# Binding a helical patch on a Lentzea anti-sigma factor antagonist

This site on an anti-sigma factor antagonist from Lentzea poses a mixed chemical problem. Leucine and valine side chains offer a greasy surface, but serines, acids and arginines lie alongside them, so a binder has to cover nonpolar groups without stranding polar ones.

Target sequence: MRMSEHVPDVPDSVTATEVDGVPVVRVTGEVDEHTVEPIRSALTAQFDRHSPAIVLDLCATTFFGSTGLSVLVESQQRAENQDVVFAVVAPQRAVLRPMAVTGVDRVVHVHQTLPDALAAVRIQLVS

Starting design, a 64-residue minibinder: MFYRRRRRERRRSARYRRIARELAQIVKEKIEELLGDGTIDEDDRRLVETLKEFLKILKKLRNR

Structure prediction before any mutation:
């Protein structure tokens, strides 16, 4: 039995890539006050480059707390201010339930899959 | 022009504050519903804590 031991940090990651010319910020693991700043930084980097669209992919996110909800609302506001199309991918209850009970799912556009989000983004960009 | 840009920004800021107010009302009602049921499981307890934290954020966004 371990008596006293440093518990390793849960592996979390934020990556930014492009899929079909659209920036995609992908989050793996928990989104809470301890993990949110790399996410905020990655999104800010895309907004600072004035990308015409940004997708936040949360499909591998395992927990989504109040700071995650705050990032969604903040990001949507910034997107509107910069005329950027912002979309979210989240098929799982861990993200969808907090969004639904707070009404945040009425503020941001959430999609079940990355292909769905990309298709919606492309349609909005040509309008 | 500067005036056209400022008017657009003010309208978007007003819309954003209205959204924050509407979300805050939704969150308050959900907290009351969960706590008023009289039976709350661990998942609902964790959700209530998330909602309370988010409500604090929304109140800051709502107030100017």
């Amino acid at each position: 039995m371990r008596m006293s031991e440093h518990v390793p940090d849960v592996p979390d990651s934020v990556t930014a890539t492009e899929v079909d010319g659209v920036p995609v910020v992908r989050v793996t693991g928990e989104v809470d006050e301890h993990t949110v700043e790399p996410i905020r930084s990655a999104l800010t980097a895309q907004f600072d480059r004035h990308s015409p669209a940004i997708v936040l992919d949360l499909c591998a996110t395992t927990f989504f707390g109040s700071t995650g909800l705050s990032v969604l609302v903040e990001s949507q506001q910034r997107a509107e201010n910069q005329d950027v199309v912002f979309a979210v991918v989240a098929p799982q209850r861990a993200v969808l339930r907090p969004m639904a009970v707070t009404g945040v799912d009425r503020v941001v556009h959430v999609h079940q899959t990355l292909p769905d989000a990309l298709a919606a983004v492309r349609i909005q960009l040509v309008s | 022009m500067f005036y056209r840009r400022r008017r657009r920004e003010r309208r978007r800021s007003a819309r954003y504050r209205r959204i924050a107010r509407e979300l805050a009302q939704i969150v308050k009602e959900k907290i009351e519903e969960l706590l008023g049921d009289g039976t709350i499981d661990e998942d609902d307890r964790r959700l209530v804590e998330t909602l309370k934290e988010f409500l604090k954020i929304l109140k800051k966004l709502r107030n100017r």

All structures and binding effects described here are computed, and none has been measured. Each variant is built from the incumbent, meaning the best design so far, and compared with it. Swaps always refer to binder residues.

## The nonpolar patch and its borders

The first variant combines L47S and I57E, and its predicted affinity is lower. Both positions are on the binder's second helix, where L47 rests against target V101 and I57 against target S66 and S70. Serine offers less packing surface and glutamate brings a charge that is costly to bury. Either could be responsible, and the variant has no reliable pose to inspect.

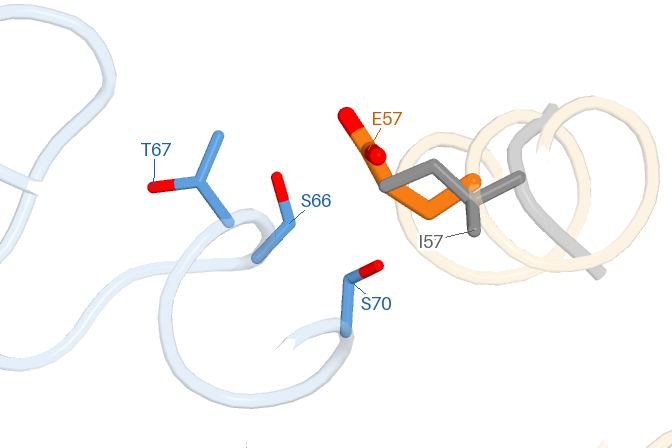
I57E beside target S66, T67 and S70, with the old side chain in gray, the new one in orange and target residues in blue. In every panel, a dashed line is a polar contact in that particular model; the description keeps to bonds found in a majority of the models.

K30I, on the first helix, is predicted to diminish binding sharply. The original lysine lies against target V101, so isoleucine might seem a natural match. Lysine, however, can pack with its flexible carbon chain while leaving its charge in water, which a short, branched residue cannot imitate. That explanation is tentative, since the complex is no longer modelled with confidence.

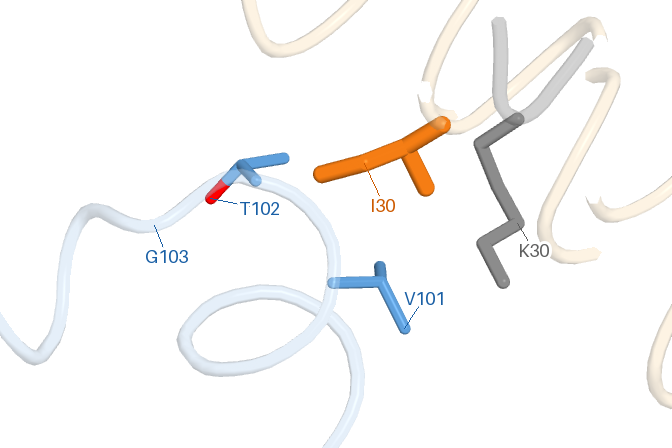
K30I with target V101, T102 and G103.

With R8Q and I26M together, the modelled interface deteriorates. Binder R8 only grazes target D83, and glutamine makes no lasting contact. Methionine at 26 settles against target G103 and R106, where isoleucine merely brushes the surface. The added packing brings no net benefit, and the contacts do not reveal which swap is at fault.

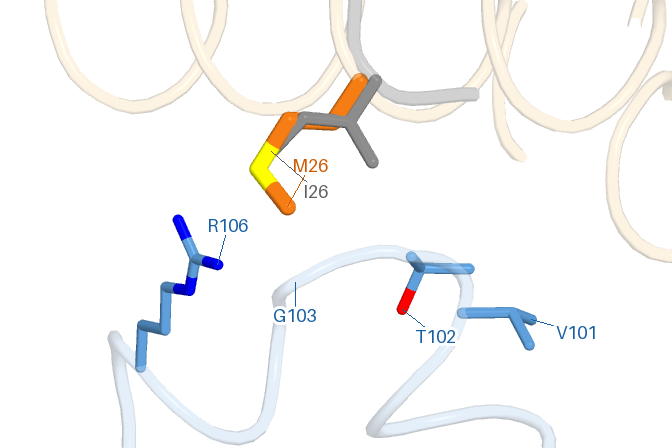
I26M with target V101, T102, G103 and R106.

The variant carrying L23N and D44E is expected to be a much weaker binder. In the incumbent, L23 covers target G103 and V107, while D44 forms a salt bridge with target R97. Asparagine puts a polar amide at a nonpolar contact, and glutamate keeps the charge but extends its reach. No dependable pose emerges, and the two effects cannot be separated.

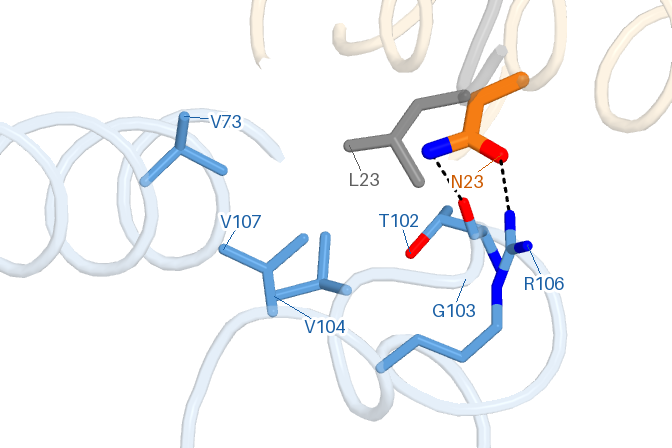
L23N among target V73, T102, G103, V104, R106 and V107.

L47I alone lowers predicted affinity. Isoleucine is about as large and greasy as the leucine that meets target V101, but it branches closer to the backbone and suits a helix less well. The binding pose becomes uncertain, so a need for leucine's particular shape is only an inference.

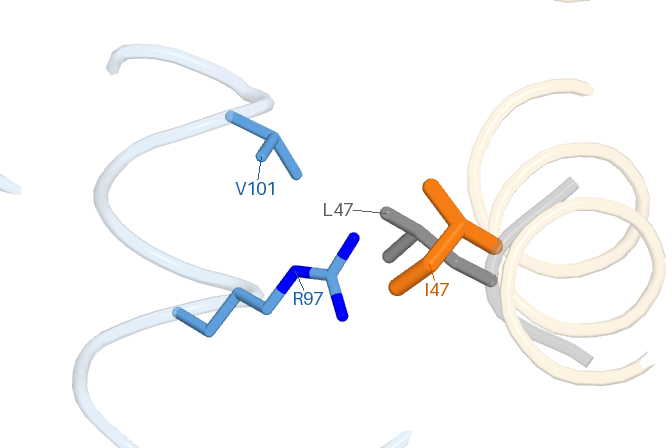
L47I near target R97 and V101.

L47Q is also predicted to diminish binding. Glutamine is comfortable in a helix, but it offers a polar tip in place of the hydrocarbon that touches target V101. Again the pose is unreliable, and the starting design remains the incumbent.

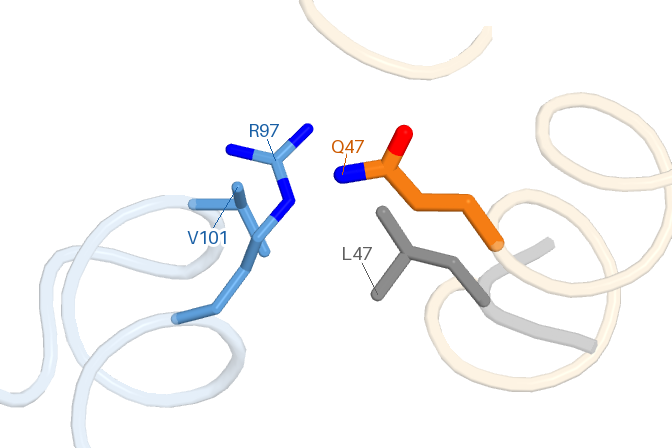
L47Q near target R97 and V101.

## The polar edge and the binder's tail

Y16H, on the first helix, is predicted to boost binding. Tyrosine packs against target Q77, and histidine keeps that contact while adding a hydrogen bond to target E80. The smaller ring plausibly places a nitrogen donor where the carboxylate can use it. This variant becomes the incumbent.

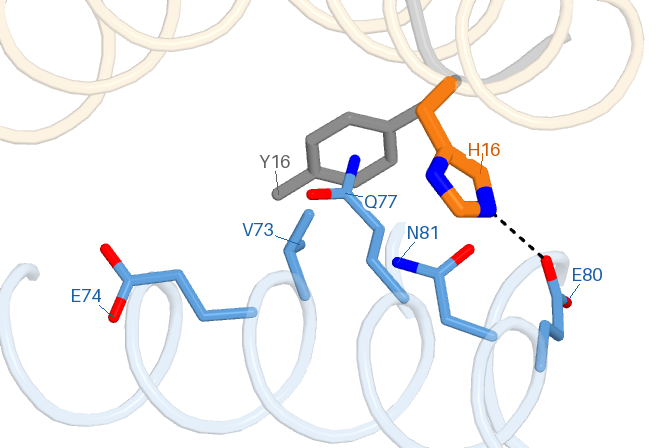
Y16H with target V73, E74, Q77, E80 and N81.

R64Q leaves predicted affinity essentially unchanged. Neither arginine nor glutamine at the binder's last position makes a sustained contact with the target, so the missing charge probably matters little. The swap is not kept.

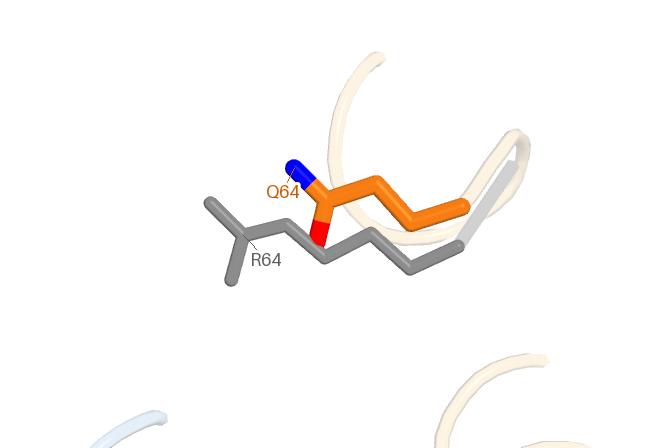
R64Q, with no target residue near enough to be drawn.

After R15Y, the modelled interface deteriorates badly. Binder R15 forms a salt bridge with target E80, whereas tyrosine hardly reaches that residue. A neutral ring cannot replace the charge pairing, which is the likely reason for the loss.

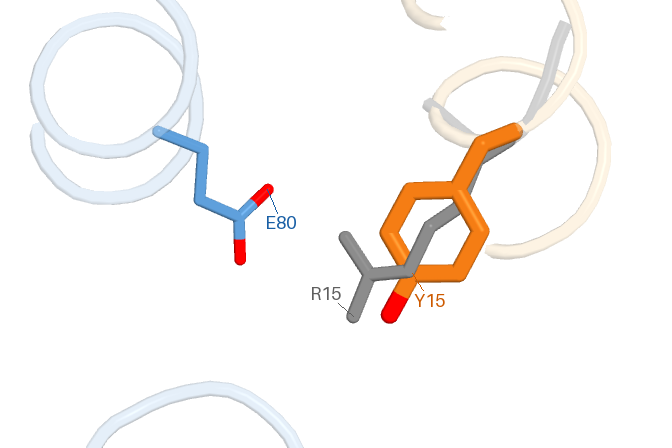
R15Y beside target E80.

## Around target V101 and T102

Pairing K30W with L47S gives a far lower predicted affinity. Both original side chains touch target V101, one from each binder helix. A bulky indole may crowd that spot while serine leaves it underpacked, but there is no trustworthy pose to confirm either idea or apportion the blame.

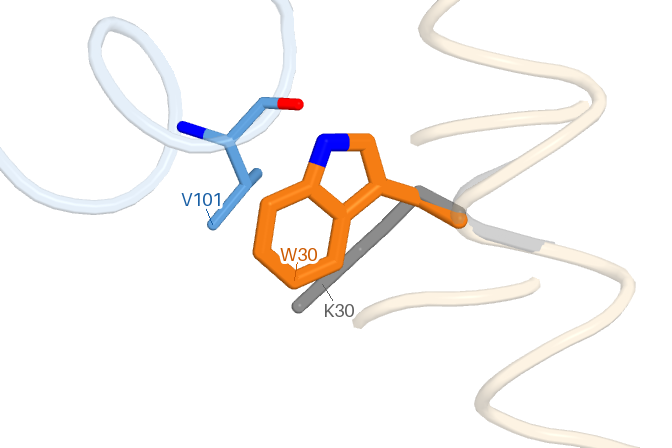
K30W near target V101, with the variant laid onto the earlier design's pose.

The variant with F2L and V27T is expected to be a stronger binder. Position 2 has no persistent target contact before or after. At 27, valine packs against target T102, while the similarly shaped but more polar threonine only skims it. The gains appear elsewhere: binder L23 now reaches target V104, and binder L51 meets target V101. The helices may be seating a little differently, though neither swap can be credited alone. Both join H16 in the new incumbent.

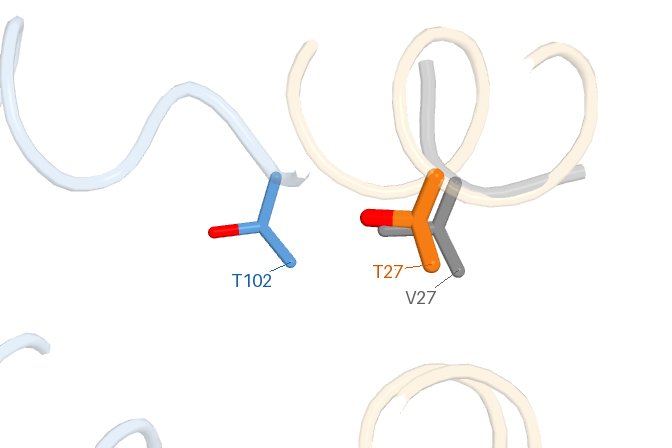
V27T beside target T102.

## The second helix over target G65 to V73

T50I makes no appreciable difference to predicted affinity. Threonine sits against target G65 and S66, and isoleucine keeps those contacts while extending to target F63. Meanwhile, binder F54 loses touch with target V73. The gain and loss may cancel, and the incumbent keeps T50.

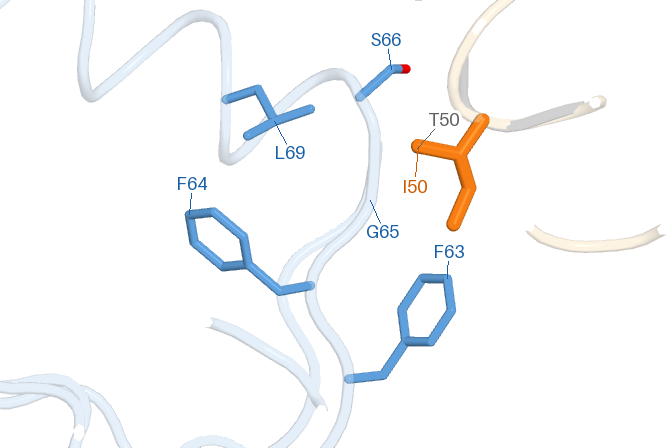
T50I with target F63, F64, G65, S66 and L69.

F54W is predicted to diminish binding. Phenylalanine nestles among target L69, V73, T102 and V104, and tryptophan touches all of these plus S70. The contacts alone do not explain the decline. Perhaps the larger ring fits awkwardly, or its NH is poorly accommodated in mostly nonpolar surroundings.

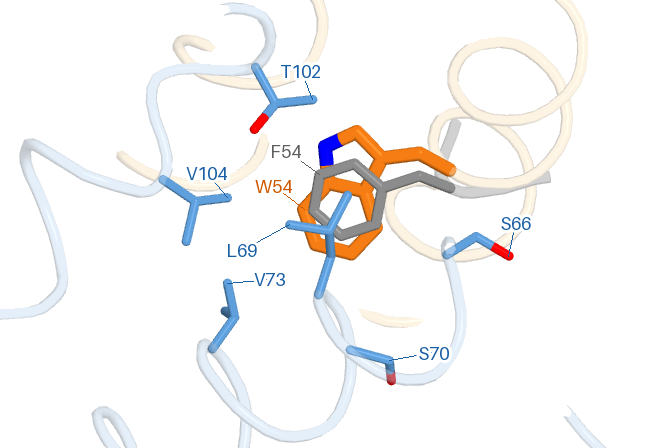
F54W among target S66, L69, S70, V73, T102 and V104.

## The charged flanks and target V101

R12E together with L47Q is expected to make a weaker binder. Binder R12 hydrogen bonds to the backbone of target E80 and forms a salt bridge with target D83. Glutamate gives up both and brings a like charge close to E80. At 47, leucine in this incumbent packs against target R97 and V101, but glutamine retains only V101, and binder L51 loses its own contact with that valine. Both swaps look unfavorable, though their shares are unknown.

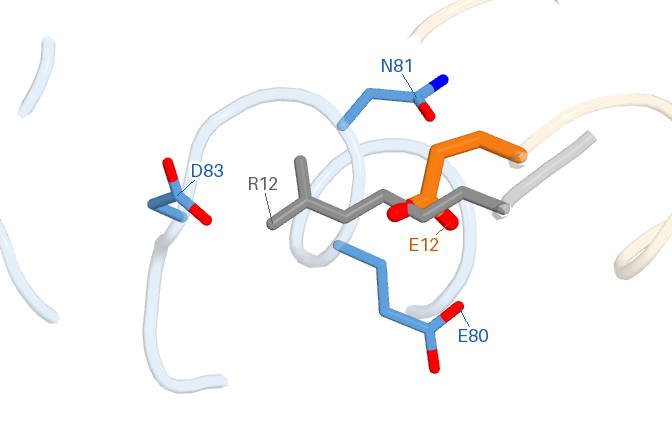
R12E near target E80, N81 and D83.

When L47Q is made alone in this incumbent, predicted affinity again falls. Glutamine makes only glancing contact with target R97 and V101. The salt bridge from binder D44 to R97 disappears, as does the packing of binder L51 on V101, suggesting that L47 helps seat this stretch of helix. Because this swap is harmful by itself, the previous variant cannot establish the cost of R12E.

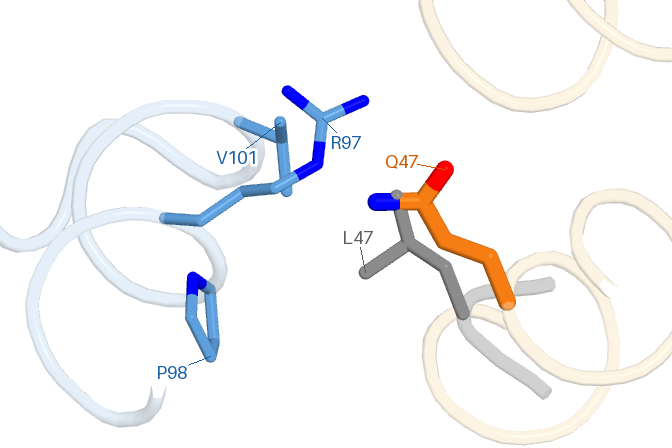
L47Q with target R97, P98 and V101.

K30E is predicted to weaken binding severely. It replaces the lysine lying along target V101 with a shorter, oppositely charged side chain, and no convincing pose results. Since isoleucine also fares badly here, lysine's length, its positive charge or both may matter, although its packing on a valine does not by itself explain such sensitivity.

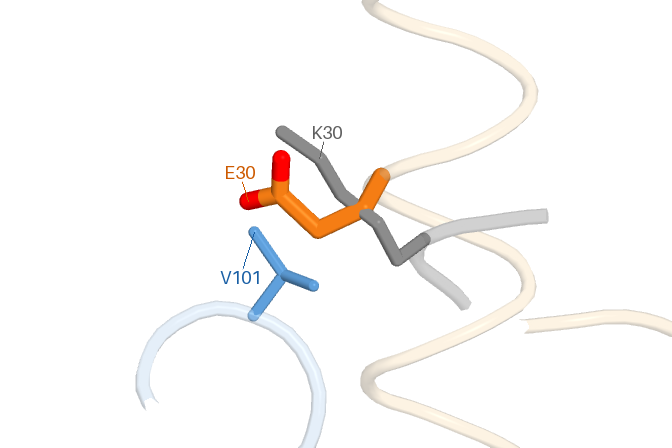
K30E near target V101.

## What the target wants from a binder

The best design carries F2L, Y16H and V27T. It is expected to be a much stronger binder than the starting design, and its interface is modelled with confidence.

Final sequence: MLYRRRRRERRRSARHRRIARELAQITKEKIEELLGDGTIDEDDRRLVETLKEFLKILKKLRNR

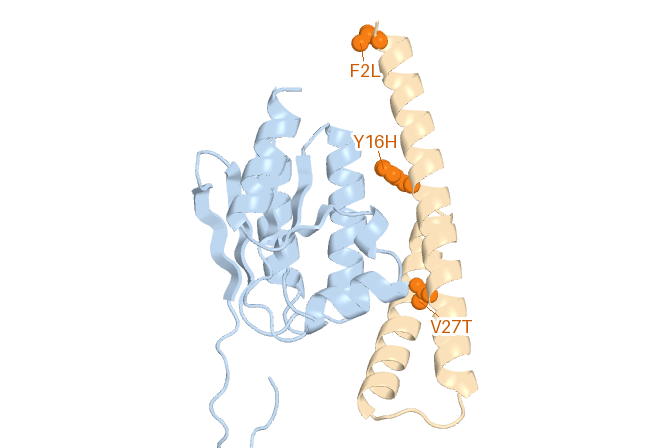
The whole final complex, with the target in pale blue, the binder in pale orange and side chains that differ from the start as orange spheres.

At the nonpolar center, the predictions favor hydrophobic side chains of the appropriate shape. Binder F54 sits among target L69, V73, T102 and V104, and does better than tryptophan. Binder L47 and L51 meet target V101, with leucine at 47 preferred to both isoleucine and glutamine. Binder L23 covers target G103, V104 and V107, and binder I57 lies over target S66 and S70, though neither is tested alone. Binder position 50 accepts threonine or isoleucine, while position 30 favors lysine over isoleucine or glutamate.

On the flanks, the predictions favor complementary charges and hydrogen bond donors. Binder R15 and H16 engage target E80, binder R12 reaches target D83, and binder D44 pairs with target R97. The evidence is most direct for R15 and H16, where single swaps isolate the effect. The modelled results argue against giving up the R15 salt bridge, replacing K30, making position 47 polar, or enlarging a side chain simply so that it touches more of the target.